Side-chain replacements in a minibinder against V-type ATP synthase subunit H

The starting design was a 93-residue minibinder whose two helices, joined by a short loop, lay along the helical C-terminal half of bacterial V-type ATP synthase subunit H. All structures and effects described here came from computer predictions of the interface, not from measurements.

Target sequence: MKTEEILNQIQGLEREKERIVTEARNKAQEIIETAKKEAAENINAARLNIEEERKLAIDKTRKEIEKLKEQMVRENALCIDKFNALIKERYQDLISEIKEKVIG

Starting binder sequence: MRRREEEEEKKEKKFQDLIDKIDILKVAKQVADKILEDFQNSNQEFLDKLDDILEDEEFDEEPSPKDIKKIQSEYNKAKDSLDSRFKIITRIL

A model of the two together, with the target as the first chain:
């Protein structure tokens, strides 16, 4: 086997090695890009789910606050009415006593 | 003469009793008006705090159930205080 034939075979093997390494690197890049795309989709889906849950929680809290506000207004009105009725009753009792002592 | 003096003394005592009742009613009304005013002012403060919670919800934070429960607890304490004061005034009347 002549020295020139051995050198040509070595060069051919080196070119084939470069082709194999380049193909493996390209495949690895495709795997990485696919994983990045899927991770971004998963993050976006999770974000939308969290936002929907936040909207539902805010709506529930708004309804609870409105119910509490209505209760507070109603109870305030009832307390005012109850006390005013008591004062009116005692005032009427006093008027009746005055009429008794003046008229006879 | 003695009989006439006894009758006048009875009338003065009955009149003084009526004046005392009027004075008690006036004082009770003044105290009740102040107590109701304080309760109404507290209610407006609680309503304002609840509205502030709704405004904060427009940021990215979830509303805190703890803040709402704290306001509700303070309102219940104010209402219990009102009920206690109302019972005292009722005993005077």
């Amino acid at each position: 086997m002549k020295t020139e034939e051995i050198l040509n075979q070595i060069q051919g093997l080196e070119r084939e090695k470069e082709r194999i390494v380049t193909e493996a690197r390209n495949k690895a890049q495709e795997i990485i890009e696919t994983a990045k795309k899927e991770a971004a989709e998963n993050i976006n889906a999770a974000r939308l789910n969290i936002e929907e849950e936040r909207k539902l929680a805010i709506d529930k809290t708004r309804k609870e606050i409105e119910k509490l506000k209505e209760q507070m207004v109603r109870e305030n009105a009832l307390c005012i009415d109850k006390f005013n009725a008591l004062i009116k009753e005692r005032y009427q009792d006093l008027i009746s006593e005055i009429k008794e002592k003046v008229i006879g | 003469m003695r009989r006439r003096e006894e009758e006048e003394e009875k009338k003065e005592k009955k009149f003084q009793d009526l004046i005392d009742k009027i004075d008690i009613l006036k004082v009770a009304k003044q105290v009740a008006d102040k107590i109701l005013e304080d309760f109404q002012n507290s209610n407006q403060e609680f309503l304002d705090k609840l509205d502030d919670i709704l405004e904060d919800e427009e940021f990215d934070e979830e509303p805190s159930p703890k803040d709402i429960k704290k306001i509700q607890s303070e309102y219940n304490k104010a209402k219990d205080s009102l009920d206690s004061r109302f019972k005292i005034i009722t005993r005077i009347l």

Binder helix 1 ran from Leu18, against target Ile98, past Leu36 on target Phe83, to Leu50 and Leu54 on target Ile65. Helix 2 ran back, placing Tyr75 on target Met72 and Phe86 on target Phe83. Binder Lys21, Asp51 and Lys79 formed salt bridges with target Glu97, Lys69 and Glu75, respectively. Each mutant was made from, and compared with, the best design so far, called the template.

Gln40Glu + Asp60Ser left predicted binding about the same. In helix 1, Gln40 had grazed target Asn76 and Ile80, and the glutamate settled against Ile80. In the loop, serine gave up the faint contact of Asp60 with target Arg54. Packing elsewhere was both gained and lost, and the starting design remained the template.

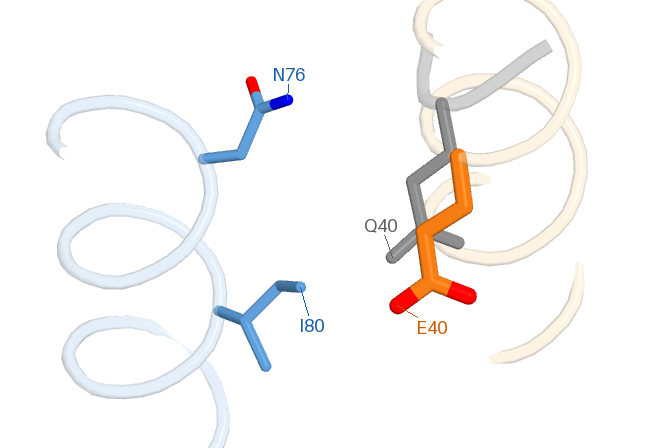
Gln40Glu beside target Asn76 and Ile80, with the old side chain gray, the new one orange and target residues blue. The close-ups each come from a single predicted structure, whose polar contacts are dashed; the description keeps to bonds found in a majority of the models.

Lys21Tyr + Gln40Tyr, both in helix 1, was predicted to impair binding. The mutant could not be placed reliably, so its contacts were unknown. Tyrosine cannot reproduce the salt bridge from Lys21 to target Glu97, a plausible cost, although the added bulk at position 40 may also have mattered.

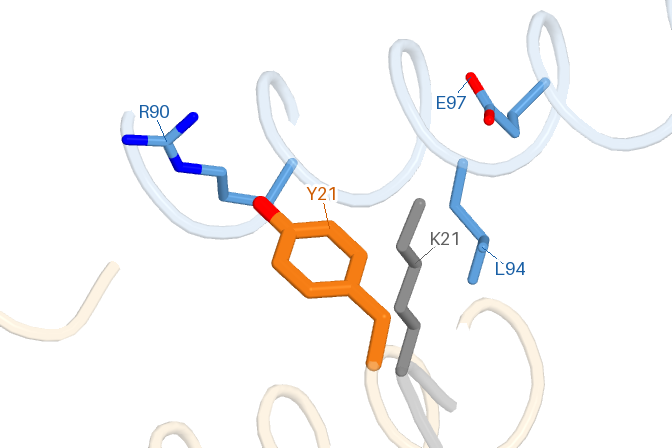
Lys21Tyr with target Arg90, Leu94 and Glu97.

Ala28Lys + Gln40Ser also impaired predicted binding. In helix 1, Ala28 had made no lasting contact and Gln40 only marginal ones, so lost contacts hardly explained the result, and the new arrangement was uncertain. The lysine may have been unwelcome near target Arg90, but it was not tested alone.

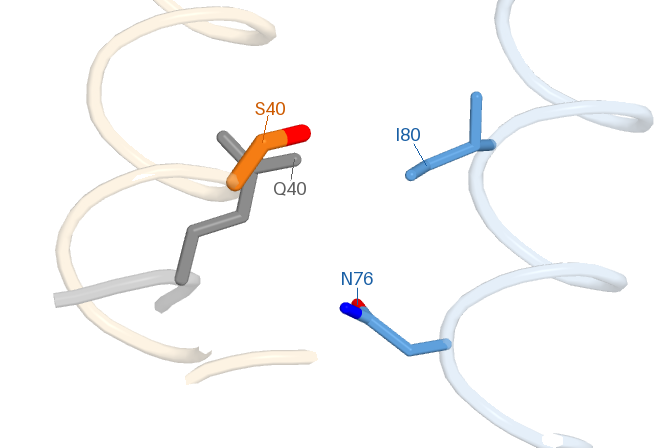
Gln40Ser with target Asn76 and Ile80.

For Tyr75Pro + Leu93Asn, the prediction was impaired binding, with no dependable pose. Tyr75 had rested on target Met72 and hydrogen-bonded to Glu75, while the binder's terminal Leu93 had touched target Leu86 and Arg90. Proline lacks a backbone amide hydrogen and probably disturbed helix 2, though the share of each replacement was unknown.

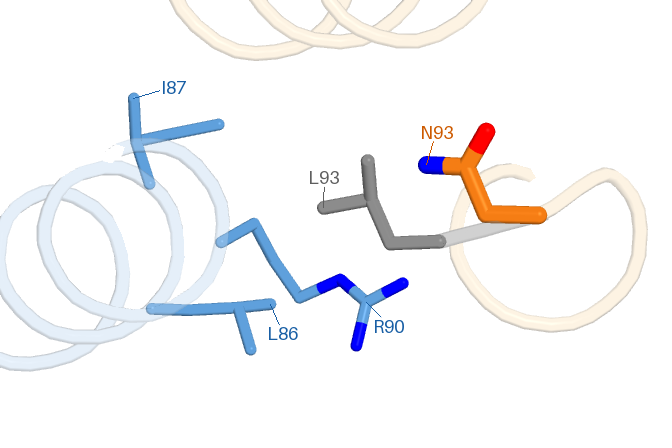
Leu93Asn with target Leu86, Ile87 and Arg90, the mutant overlaid on the template's pose.

Asn43Asp alone was predicted to impair binding. Asn43, in helix 1, had only brushed target Met72 and Asn76, yet the mutant had no well-defined placement. Aspartate is similar in size but charged, and its side chain cannot donate a hydrogen bond, which may have suited these neutral neighbours poorly.

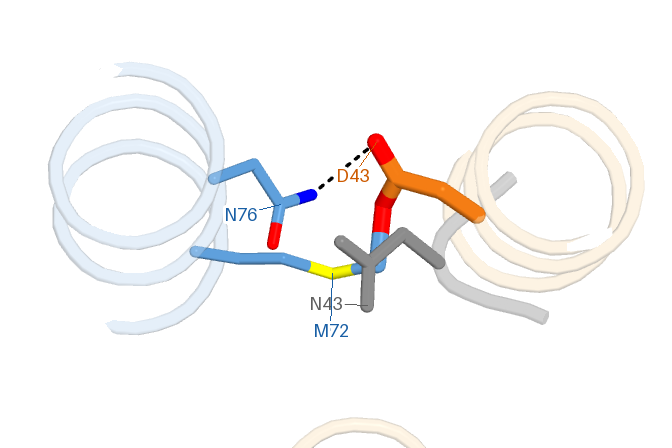
Asn43Asp with target Met72 and Asn76.

Lys14Ile + Tyr75Leu impaired computed binding and left the pose in doubt. Lys14, in helix 1, had no regular partner on the target. Leucine at 75 suits a helix but lacks the ring and hydroxyl with which tyrosine could engage target Met72 and Glu75, so that loss seemed the likelier cause.

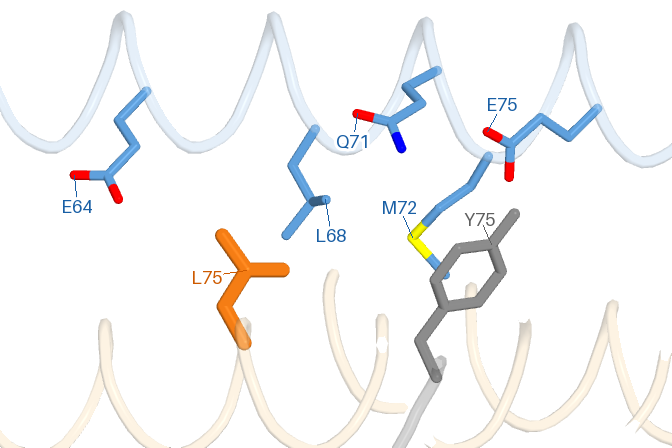
Tyr75Leu overlaid on the template's pose, with target Glu64, Leu68, Gln71, Met72 and Glu75.

Phe39Val + Leu54Trp was expected to impair binding. In helix 1, Phe39 had lain against target Asn76, and Leu54 against target Arg62 and Ile65. No trustworthy new contacts emerged. Valine may have been too short and too poor a helix former, or tryptophan too bulky for the space.

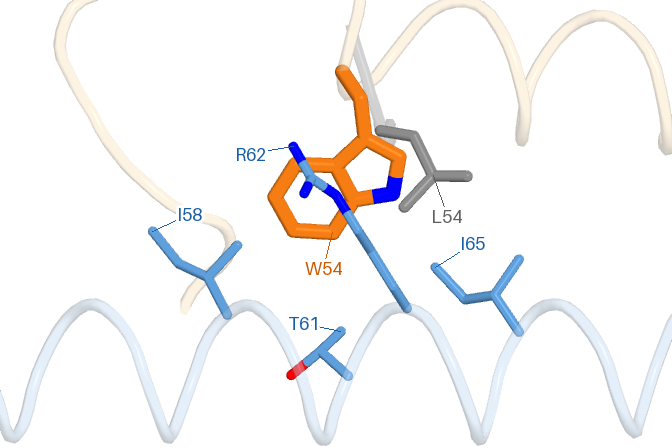
Leu54Trp with target Ile58, Thr61, Arg62 and Ile65.

Ala28Phe was predicted to improve binding and became the template. Where alanine had fallen short, the ring reached from helix 1 to target Ile87, Arg90 and Leu94. It probably helped by covering two aliphatic side chains and the nonpolar stem of the arginine, a surface less suited to the lysine tried earlier. Binder Phe39 also picked up target Cys79, while some contacts lapsed, including the hydrogen bond from binder Tyr75 to target Glu75.

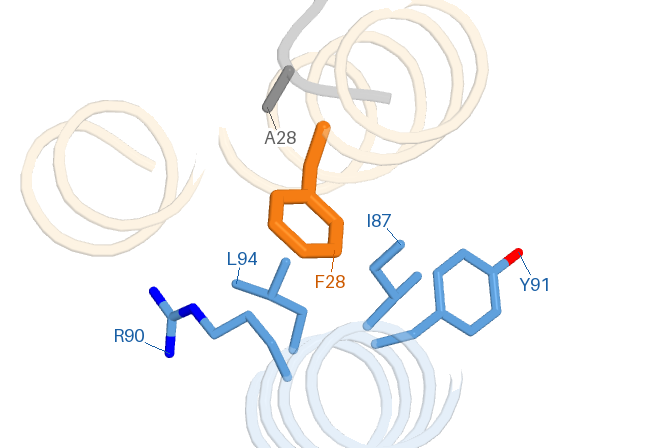
Ala28Phe with target Ile87, Arg90, Tyr91 and Leu94, the old binder overlaid on the new pose.

With Asp51Trp + Glu62Phe, modelled binding was impaired. Phe62, early in helix 2, kept the glutamate's contact with target Ala57 and added Ile58. In helix 1, however, Trp51 lost the salt bridge to target Lys69 and found no stable substitute. The lost charge pair may have outweighed the extra packing.

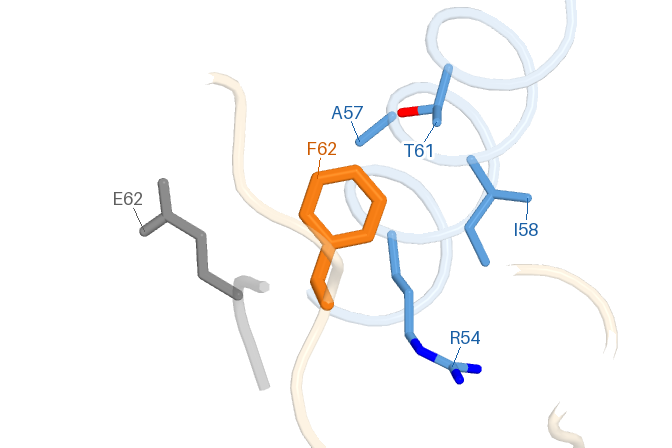
Glu62Phe with target Arg54, Ala57, Ile58 and Thr61, the old binder overlaid on the new pose.

Asn43His made little difference to predicted binding and was not kept. In this template Asn43 hydrogen-bonded to target Asn76; histidine lost that bond but lay against both Met72 and Asn76. Binder Gln40 took over the bonding to Asn76 and binder Phe46 left Met72, so the changes apparently cancelled.

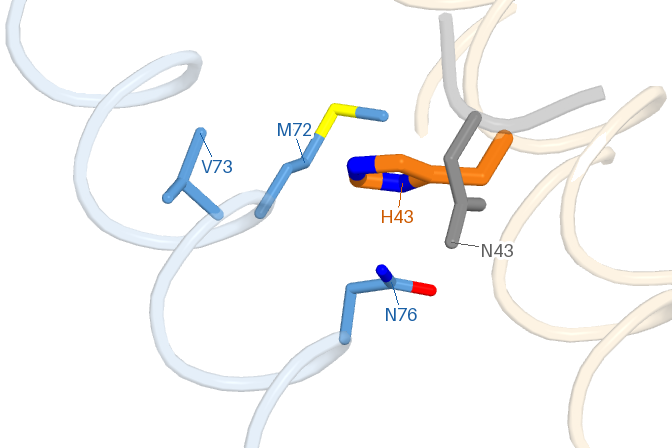
Asn43His with target Met72, Val73 and Asn76.

Pro65Glu + Leu93Ala improved predicted binding, and both replacements were carried forward. Local contacts did not explain this: Ala93 merely kept a backbone hydrogen bond to target Arg90, and Glu65 brought a like charge near target Glu64, where proline had made no steady contact. Removing proline from early helix 2 may have let the nearby loop adjust, since binder Phe59 gained target Thr61 and Ile65, and binder Asp60 formed a salt bridge with target Arg62. Neither replacement was tested separately.

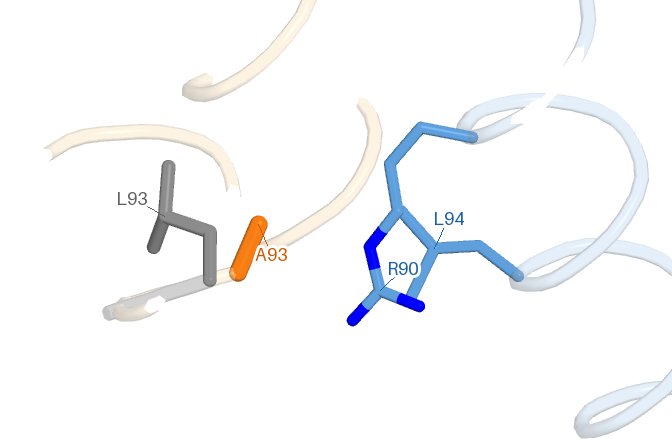
Leu93Ala with target Arg90 and Leu94.

Leu18Ile + Tyr75Trp was predicted to improve binding and gave the next template. In helix 1, residue 18 kept target Val102 and exchanged Ile98 for Lys101. In helix 2, tryptophan retained the packing on target Met72 and the hydrogen bond to Asn76 that tyrosine had by then, and extended to Gln71 and Glu75. A broader ring that can still donate a hydrogen bond plausibly suited this partly polar patch, although Ile18 may have contributed.

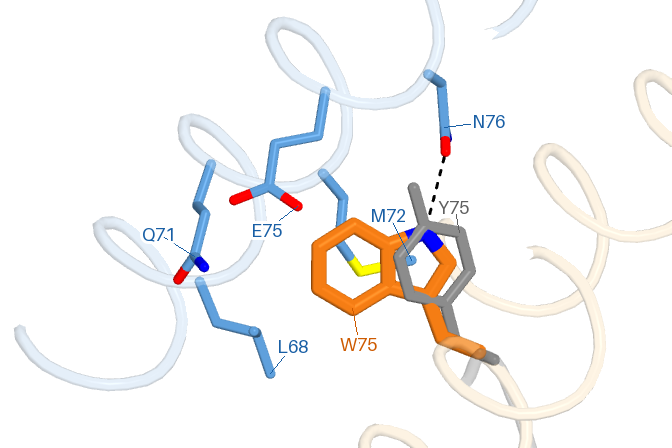
Tyr75Trp with target Leu68, Gln71, Met72, Glu75 and Asn76.

Computed binding improved with Asn43His + Phe86Arg, and both entered the template. His43 traded the hydrogen bond to target Asn76 for one to the backbone of Met72, and touched both residues. In helix 2, Arg86 covered target Phe83, Leu86 and Ile87 as phenylalanine had, presumably with its long stem, despite the like charge of target Lys82 nearby. Binder Trp75 gained a hydrogen bond to target Glu75, while some helix 1 packing was lost. Histidine alone had been neutral on an earlier template, so the gain could have reflected the arginine, the pairing or the changed background.

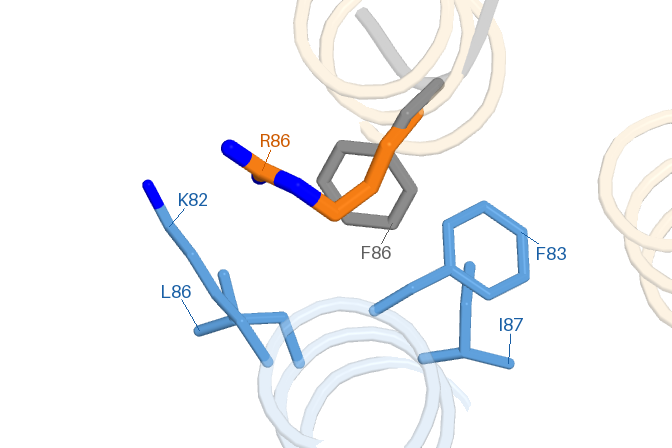
Phe86Arg with target Lys82, Phe83, Leu86 and Ile87.

Leu47Trp + Leu54Asp was predicted to impair binding severely, and no credible pose remained. In helix 1, Leu47 had rested on target Lys69 and Met72, and Leu54 on target Arg62 and Ile65. A short, charged aspartate was probably a poor cover for Ile65, and tryptophan may have crowded its own site.

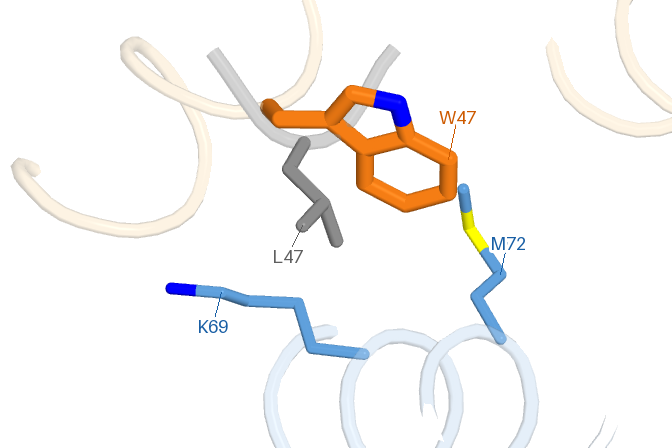
Leu47Trp overlaid on the template's pose, with target Lys69 and Met72.

Lys21Leu + Ile71Val had essentially no effect on predicted binding, and the template stood. Leu21 lost the salt bridge to target Glu97 but lay against Glu97, Ile98 and Lys101, suggesting that packing could stand in for the charge pair. Position 71, in helix 2, had no persistent target contact with either side chain.

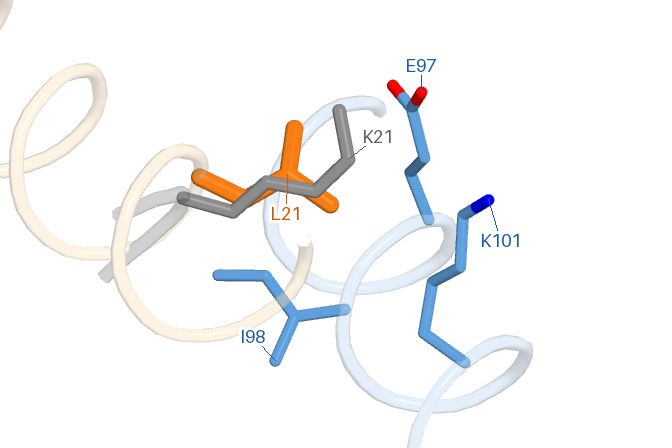
Lys21Leu with target Glu97, Ile98 and Lys101.

Phe46Leu + Glu61Pro left modelled binding much as it was and was not adopted. Residue 46, in helix 1, only skimmed target Met72 before and after. Pro61, at the start of helix 2 where proline is easily tolerated, made new contacts with target Ala57 and Ile58 without evident benefit.

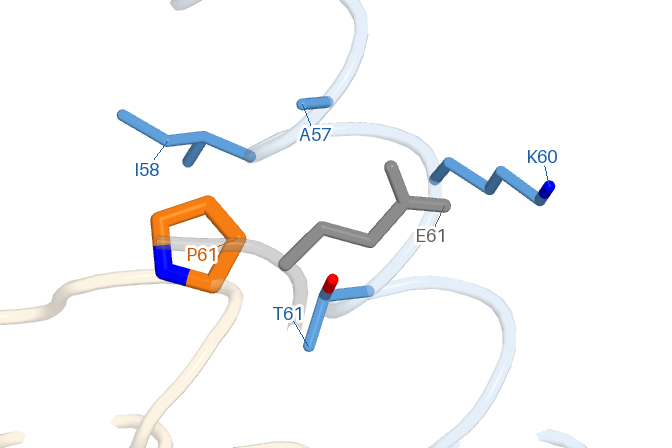
Glu61Pro with target Ala57, Ile58, Lys60 and Thr61.

Leu36Arg + Leu50Lys greatly impaired predicted binding. In helix 1, Leu36 had covered target Phe83, and Leu50 had sat among target Ile65, Leu68 and Lys69. The mutant's placement was unresolved, but burying charge at these largely nonpolar sites, one of them beside a lysine, was a likely cause.

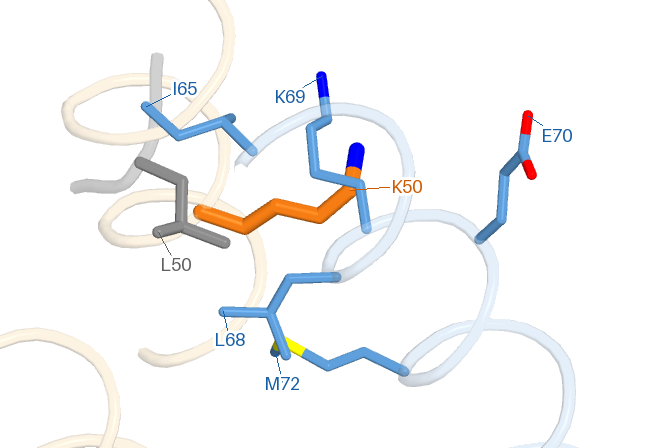
Leu50Lys overlaid on the template's pose, with target Ile65, Leu68, Lys69, Glu70 and Met72.

The best design overall carried Leu18Ile + Ala28Phe + Asn43His + Pro65Glu + Tyr75Trp + Phe86Arg + Leu93Ala. It was predicted to bind far better than the starting design, with a confidently modelled interface.

Final binder sequence: MRRREEEEEKKEKKFQDIIDKIDILKVFKQVADKILEDFQNSHQEFLDKLDDILEDEEFDEEPSEKDIKKIQSEWNKAKDSLDSRRKIITRIA

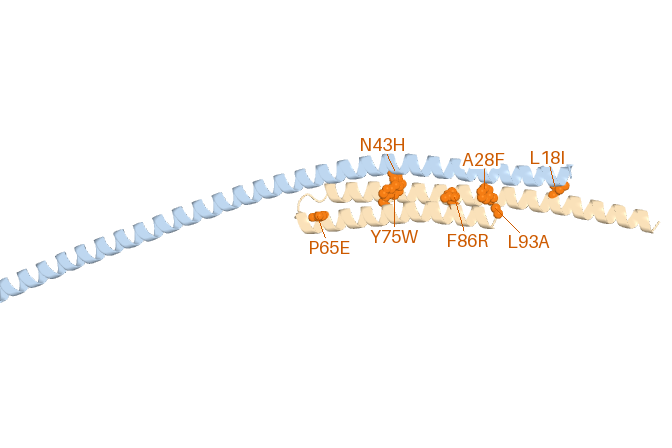
The final complex, with the target pale blue, the binder pale orange and side chains that differ from the start as orange spheres.

The predictions favored a long hydrophobic stripe on the binder: Leu50 and Leu54 on target Ile65, Leu47 on target Met72, Leu36 on target Phe83, and a large nonpolar ring at 28 against target Ile87 and Leu94. That ring was the only gain traced to a single replacement. Around target Met72, Glu75 and Asn76, the preferred designs had rings that both pack and hydrogen-bond, His43 and Trp75, and they kept the flanking salt bridges from binder Asp51 and Lys79. Binder positions 21 and 86 accepted either nonpolar or long basic side chains, and extra packing near target Ala57 and Ile58 brought no evident gain. The predictions argued against aspartate at 43 and, on the evidence of paired replacements only, against charges in the hydrophobic stripe, tryptophan at 47, 51 or 54, and loss of the aromatic ring at 39 or 75.